Client: How does a nanobody grip a site where greasy methionines and phenylalanines lie beside charges of both signs? My target is the glutathione-dependent formaldehyde-activating protein, GFA, from Alphaproteobacteria.

Target: MKSPMTGGCLCGAVRYEASGQPAMQGVCHCRNCQKQAGTAFSMIVGVPEAAVTVSGTPATYIDHGESGNEVRREFCATCGSPLFSKVAAMPGMVFIKAGTLDDTSGFAPAFQVWAKSRQDWIDLGAVPAFDTNPG

Starting nanobody: QVQLVESGGALVQPGGSLRLSCAASGFTVSIYFMRWYRQAPGKEREWVAGIFFGSDVTSYEDSVKGRFTISRDDARNTVYLQMNSLKPEDTAVYYCAKLDFESAEDFYYYWGQGTQVTVSS

Structure prediction before any mutation:
Amino acid sequence: MKSPMTGGCLCGAVRYEASGQPAMQGVCHCRNCQKQAGTAFSMIVGVPEAAVTVSGTPATYIDHGESGNEVRREFCATCGSPLFSKVAAMPGMVFIKAGTLDDTSGFAPAFQVWAKSRQDWIDLGAVPAFDTNPG
Amino acid sequence: QVQLVESGGALVQPGGSLRLSCAASGFTVSIYFMRWYRQAPGKEREWVAGIFFGSDVTSYEDSVKGRFTISRDDARNTVYLQMNSLKPEDTAVYYCAKLDFESAEDFYYYWGQGTQVTVSS
């Protein structure tokens, strides 16, 4: 990934910059992620929250994972673009929706989870896949 | 079955150093998020450090930044916590944790048994 990573919502009202390299890059096929992202799967880049500078003010939806842990889903109030997730299970981290990056060419997911819910037409090749309910 | 076995805890003087080890079996540490937590007497368990799989990116709680280093040895299936410049407030039972995916943004924890670190003169 090019550093700093820059991106923002569709309308430009919310912009961000993240320094350093991603701590993680992944794909989630679960139904909640499909709905929240409005796509066949969610693409995320995890970075330390301290490395992220945000201009503009996203709206927040308070969600809970199947674990019961809080997931704070942030999105642009003007255009609806999903931008960030902040999760109680991983304090100090921000999960950026990779589709909002200005330069998406460096996105290289290290894993895909919830492969049980993967839409049949999707093939992510050799990316390690987990069927994952917690095991 | 998943097992995490911490070792290396000891009594040490302020300013000293220790290296904790977390030997894992039943899973491969290099494909999971691994973290260290600690619990002092009468306090809740708190996050100390983490290392992300697929990268060497690490993160630390503010009070240990610059003093503690988390690392991973894939060949030995082991995670380490190097603790330098130890202070009395670092006294705690230290726990290794494996974060198992519930989703890419949600996790369950598996814990080891803990290893006692005591920092006193």

Consultant: It has to cover the nonpolar surface while finding partners for the polar groups it buries. All structures and outcomes here are computed, not measured. Numbering is sequential along each chain, not by an antibody scheme, and each edit is made on the best design so far.

Client: What about F52→W with F53→M? In CDR2, F52 rests on target A23, M24, M90 and M93, and F53 on target F111.

Consultant: The pair scores below the start. No reliable pose emerges, so the cause is unclear.

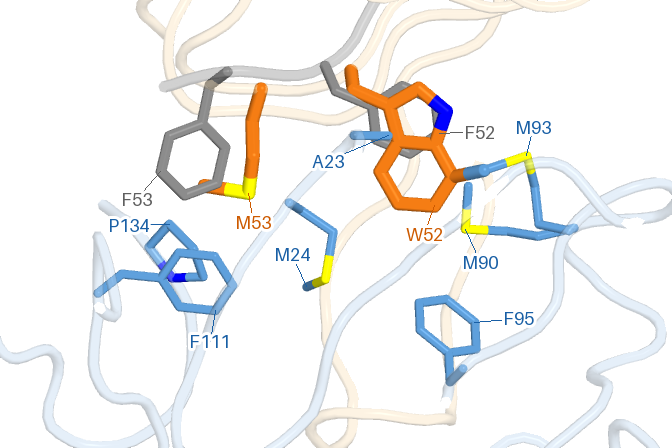
F52→W and F53→M near target M24, M90 and F111, with old side chains gray, new ones orange and target residues blue. Throughout, dashed lines are the polar contacts of just the one model drawn; the text follows the consensus of the predictions, so the two can differ.

Client: And F101→I with D106→G, in CDR3? F101 touches target F111 and V113, while D106 hydrogen-bonds to target E66 and S67.

Consultant: Predicted binding is reduced, and the placement is uncertain. Losing either the ring or the hydrogen-bonding carboxylate could be responsible.

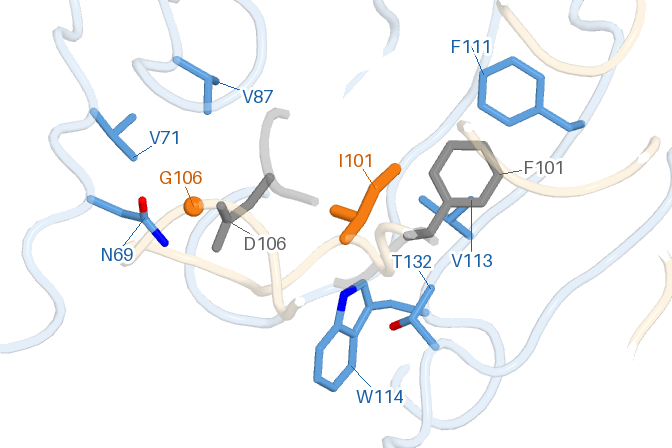
F101→I and D106→G near target N69, F111 and V113.

Client: E102→R with F107→M? E102 sits by the like-charged target E66 and makes a backbone hydrogen bond to target W114. F107 lies against target A89, M90 and F95.

Consultant: The calculation disfavors them. Reversing the charge looks attractive, but without a trustworthy pose or separate edits, its effect is unknown.

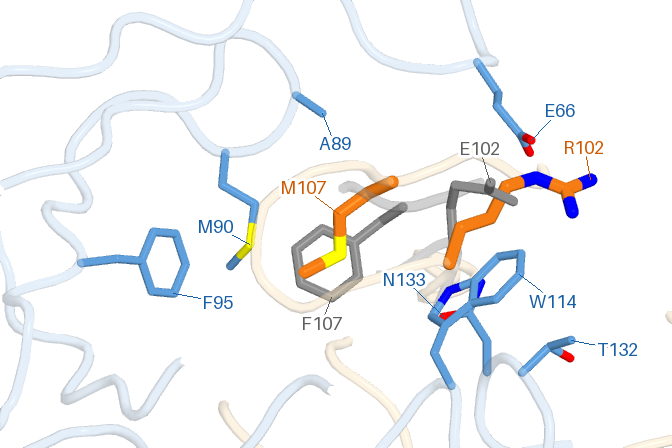
E102→R and F107→M near target E66, M90 and F95.

Client: V57→I with S103→D? V57 contacts target A23, and S103 only grazes target C28, C30, V113 and W114.

Consultant: This design is inferior by the score, with no dependable structure to show which edit matters.

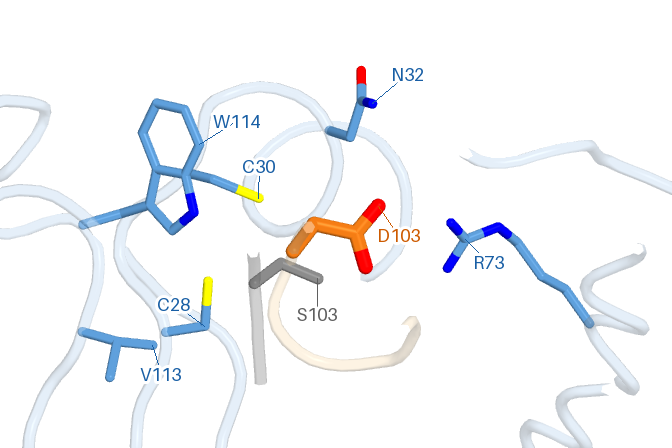
S103→D near target C28, C30 and W114.

Client: F33→R, in CDR1? The ring meets target M24, M90 and F111.

Consultant: It is predicted to be deleterious. The pose is unresolved, but a charge probably suits that oily patch poorly.

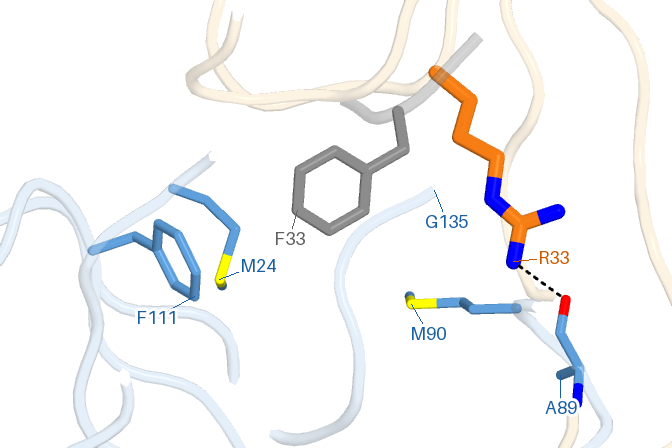
F33→R near target M24, M90 and F111.

Client: What does S103→D do alone, where serine skims the target's cysteines?

Consultant: It scores below the start. Aspartate may be costly to take out of water, though no firm pose supports that.

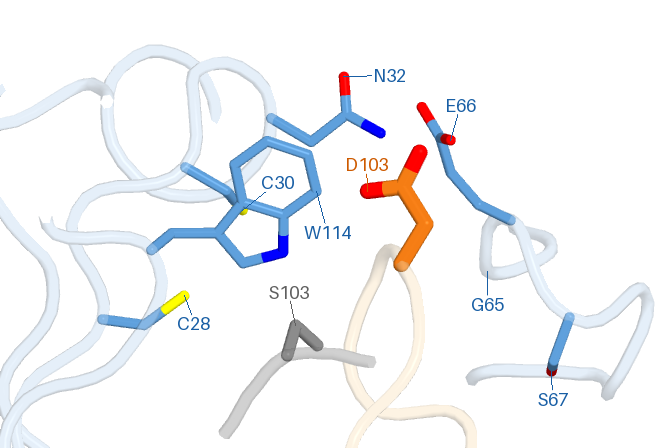
S103→D, overlaid on the earlier pose, near target C28, C30 and E66.

Client: R35→K, where arginine leans on target M90?

Consultant: Predicted binding is reduced, with no settled geometry. Positive charge alone apparently cannot replace arginine's reach or its flat, hydrogen-bonding tip.

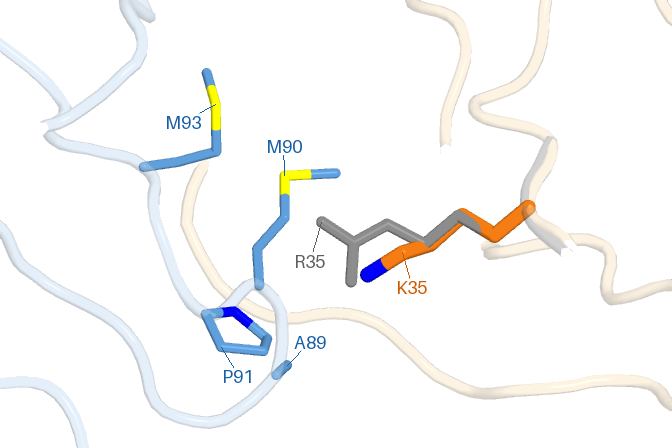
R35→K, overlaid on the earlier pose, near target M90 and P91.

Client: F33→I with F107→W? Both original rings touch target M90.

Consultant: The combination is disfavored. The complex is too uncertain to separate shrinking one side chain from enlarging the other.

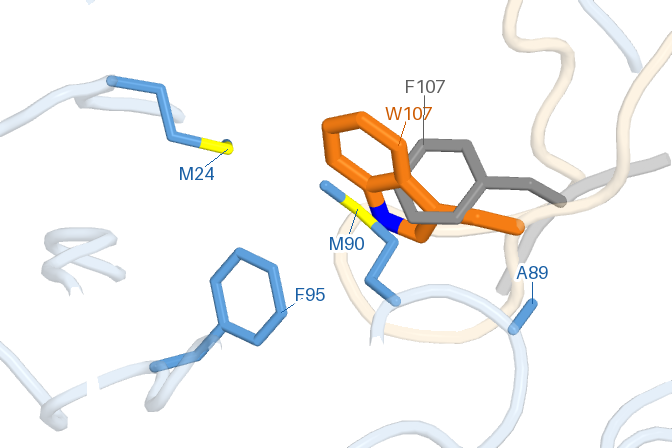
F107→W near target A89, M90 and F95.

Client: L99→R with E102→Q? L99 brushes target A89 and M90, and E102 neighbors target E66.

Consultant: They score below the start and yield no convincing pose. A new charge beside methionine might outweigh any relief from neutralizing the glutamate.

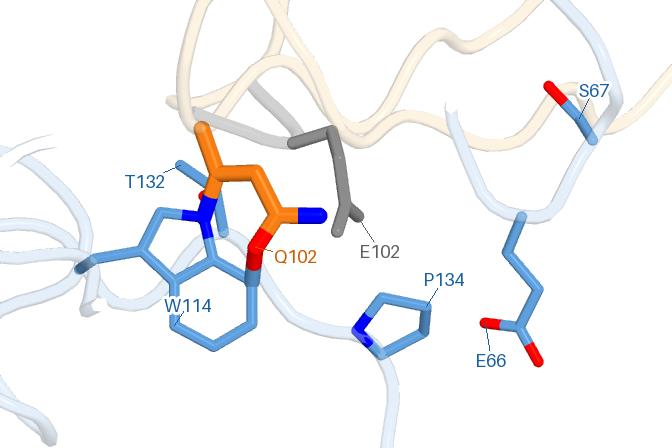
E102→Q near target E66, S67 and W114.

Client: V57→I by itself, at the contact with target A23?

Consultant: It is inferior by the score. Only one carbon is added, and no reliable contacts explain the cost.

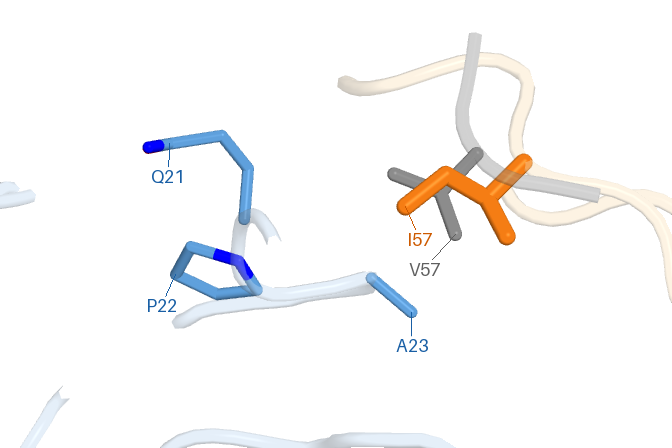
V57→I near target Q21, P22 and A23.

Client: F52→Y with E102→I? F52 covers the target's methionine patch, and E102 lies by target E66 and W114.

Consultant: Predicted binding is greatly improved, making this the best design so far, and both edits carry forward. Y52 keeps the same neighbors, while I102 meets target S67 and gives up the bond to target W114. Binder W47 and F101 gain contacts with target G92 and F130, respectively, though F107 loses its backbone bond to target N69. Relief of charge repulsion plausibly helps, but neither edit is isolated, and the other pairs that remove this glutamate score lower.

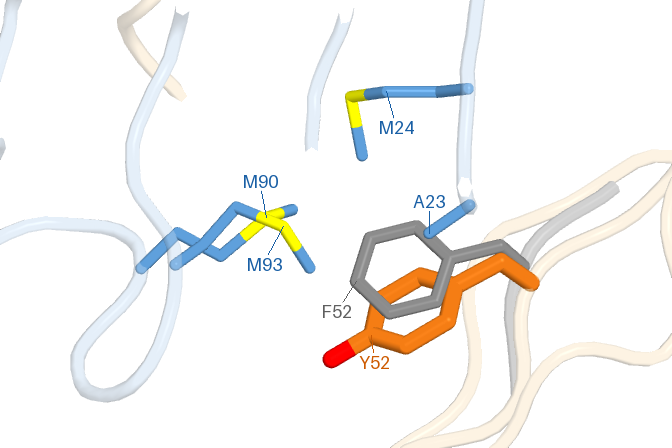
F52→Y near target A23, M24, M90 and M93.

Client: G54→N with A104→I? G54 has no lasting contact, and A104 nestles against target C28 and I44.

Consultant: The calculation strongly disfavors them. N54 finds no steady partner, while I104 additionally reaches target G26, V27, F111 and V113. Binder R35 and S55 lose hydrogen bonds to the target backbone, suggesting that the nanobody shifts.

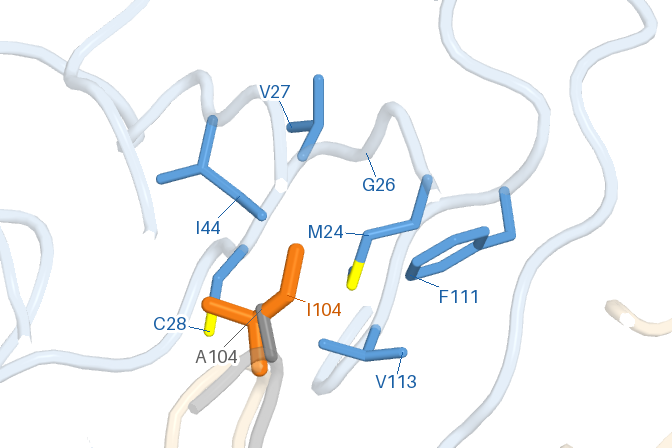
A104→I near target V27, C28 and I44.

Client: How about V57→I in this background, where valine touches target Q21 and A23?

Consultant: It scores far below the best design so far. Isoleucine retains only target A23. Valine seems to fit better in both backgrounds, though this small contact change hardly explains so large a drop.

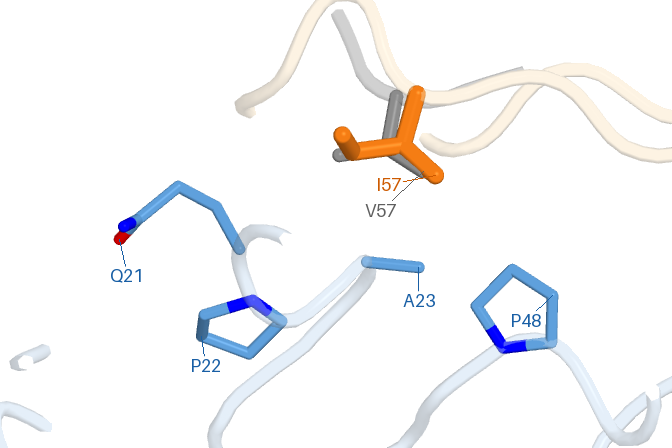
V57→I near target Q21, A23 and P48.

Client: And A104→I alone, where alanine meets target C28 and I44?

Consultant: It is predicted to be strongly deleterious, even without G54→N. Isoleucine again touches more of the target, but binder W47 leaves target G92, S55 loses its bond to target A23, and F101 leaves target F130. The bulk probably levers other parts of the interface apart.

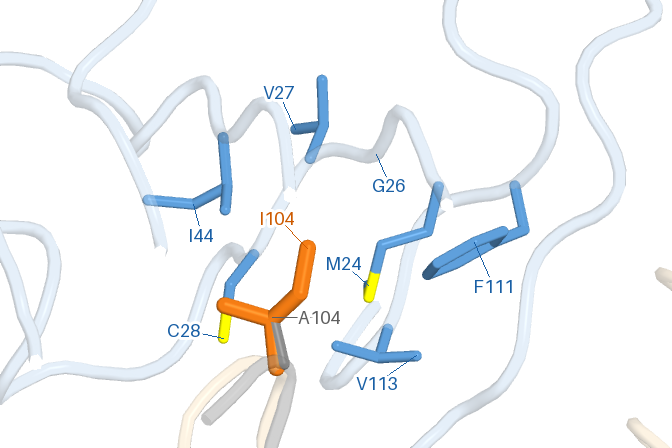
A104→I near target G26, C28, I44 and F111.

Client: R35→F with F53→W? R35 now touches target M90 and hydrogen-bonds to the backbone of target P91. F53 rests on target F111 and F130.

Consultant: Predicted binding is sharply reduced, and no credible pose remains. Phenylalanine cannot make arginine's hydrogen bond, and tryptophan may crowd its neighbors; either could contribute.

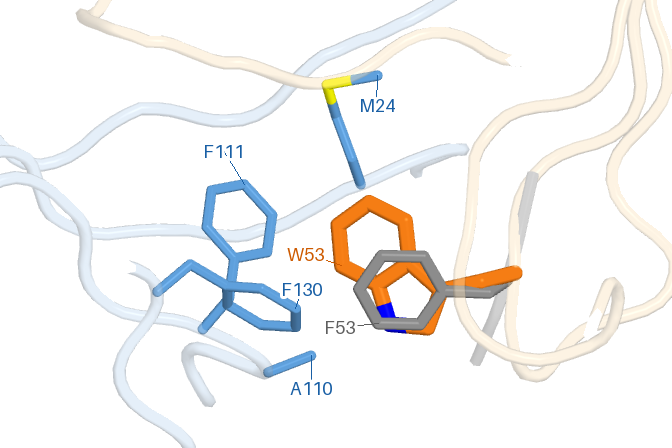
F53→W, overlaid on the earlier pose, near target F111 and F130.

Client: F33→V, replacing the ring among target M24, M90 and F111?

Consultant: It is favored by the calculation and carries forward in the best design so far. V33 keeps both methionines, and binder F101 now reaches target M24, although Y52 loses target M90 and A104 loses target I44. A smaller nonpolar residue may let neighboring rings settle without introducing arginine's charge. The similar F33→I comes paired with F107→W, so it need not contradict this.

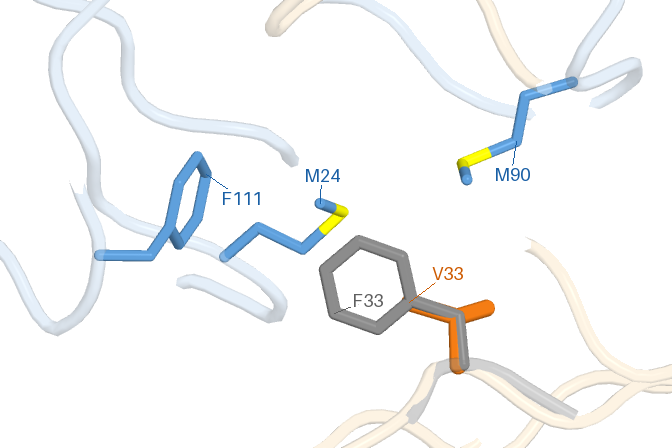
F33→V near target M24, M90 and F111.

Client: What of S103→D here, with serine lightly touching target C28, C30 and V113?

Consultant: It is far inferior by the score. Aspartate settles against target C30 without gaining a salt bridge. Binder F53 and F101 lose target F130, and F101 loses its backbone hydrogen bond with target N133. Accommodating an unpaired charge probably disturbs the loop, consistent with the other designs carrying this edit.

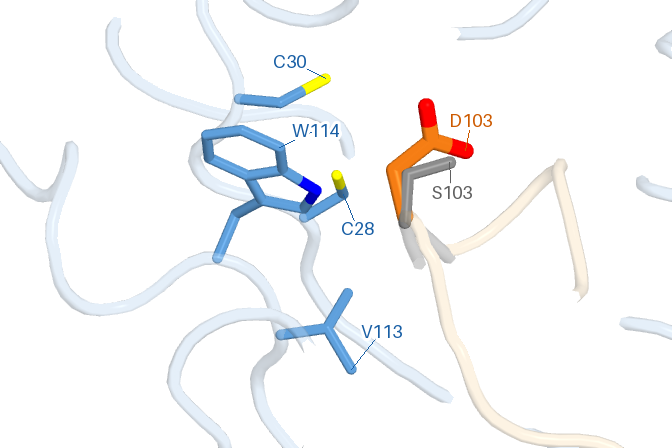
S103→D near target C28, C30, V113 and W114.

Client: Which design is best overall?

Consultant: The one carrying F33→V, F52→Y and E102→I. It scores far above the start, and its interface is predicted with confidence.

Final nanobody: QVQLVESGGALVQPGGSLRLSCAASGFTVSIYVMRWYRQAPGKEREWVAGIYFGSDVTSYEDSVKGRFTISRDDARNTVYLQMNSLKPEDTAVYYCAKLDFISAEDFYYYWGQGTQVTVSS

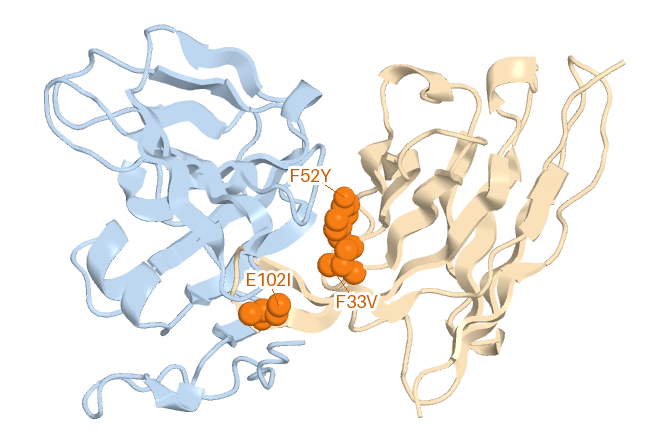
The whole final complex, with the target pale blue, the binder pale orange and side chains that differ from the start as orange spheres.

Client: So what does this target want from a binder?

Consultant: The predictions favor aromatic cover for its nonpolar surface: binder Y52 on target M24 and M93, F53 and F101 on target F111 and F130, and F107 on target M90 and F95. Edits to those rings all come in pairs, so their individual worth is uncertain. Beside them, compact side chains are preferred: valine at binder positions 33 and 57, serine at 103 and alanine at 104. Uncharged isoleucine is favored at 102, at least together with Y52.

Polar contacts complete the modelled interface. Binder E105, never edited, forms salt bridges with target R73 and K97. D106 hydrogen-bonds to target E66 and S67, while R35 and S55 bond to the target backbone at P91 and A23.

The predictions argue against arginine at binder position 33, lysine at 35, aspartate at 103 and isoleucine at 57 or 104. A side chain that touches more of this target can still score worse when contacts elsewhere are lost.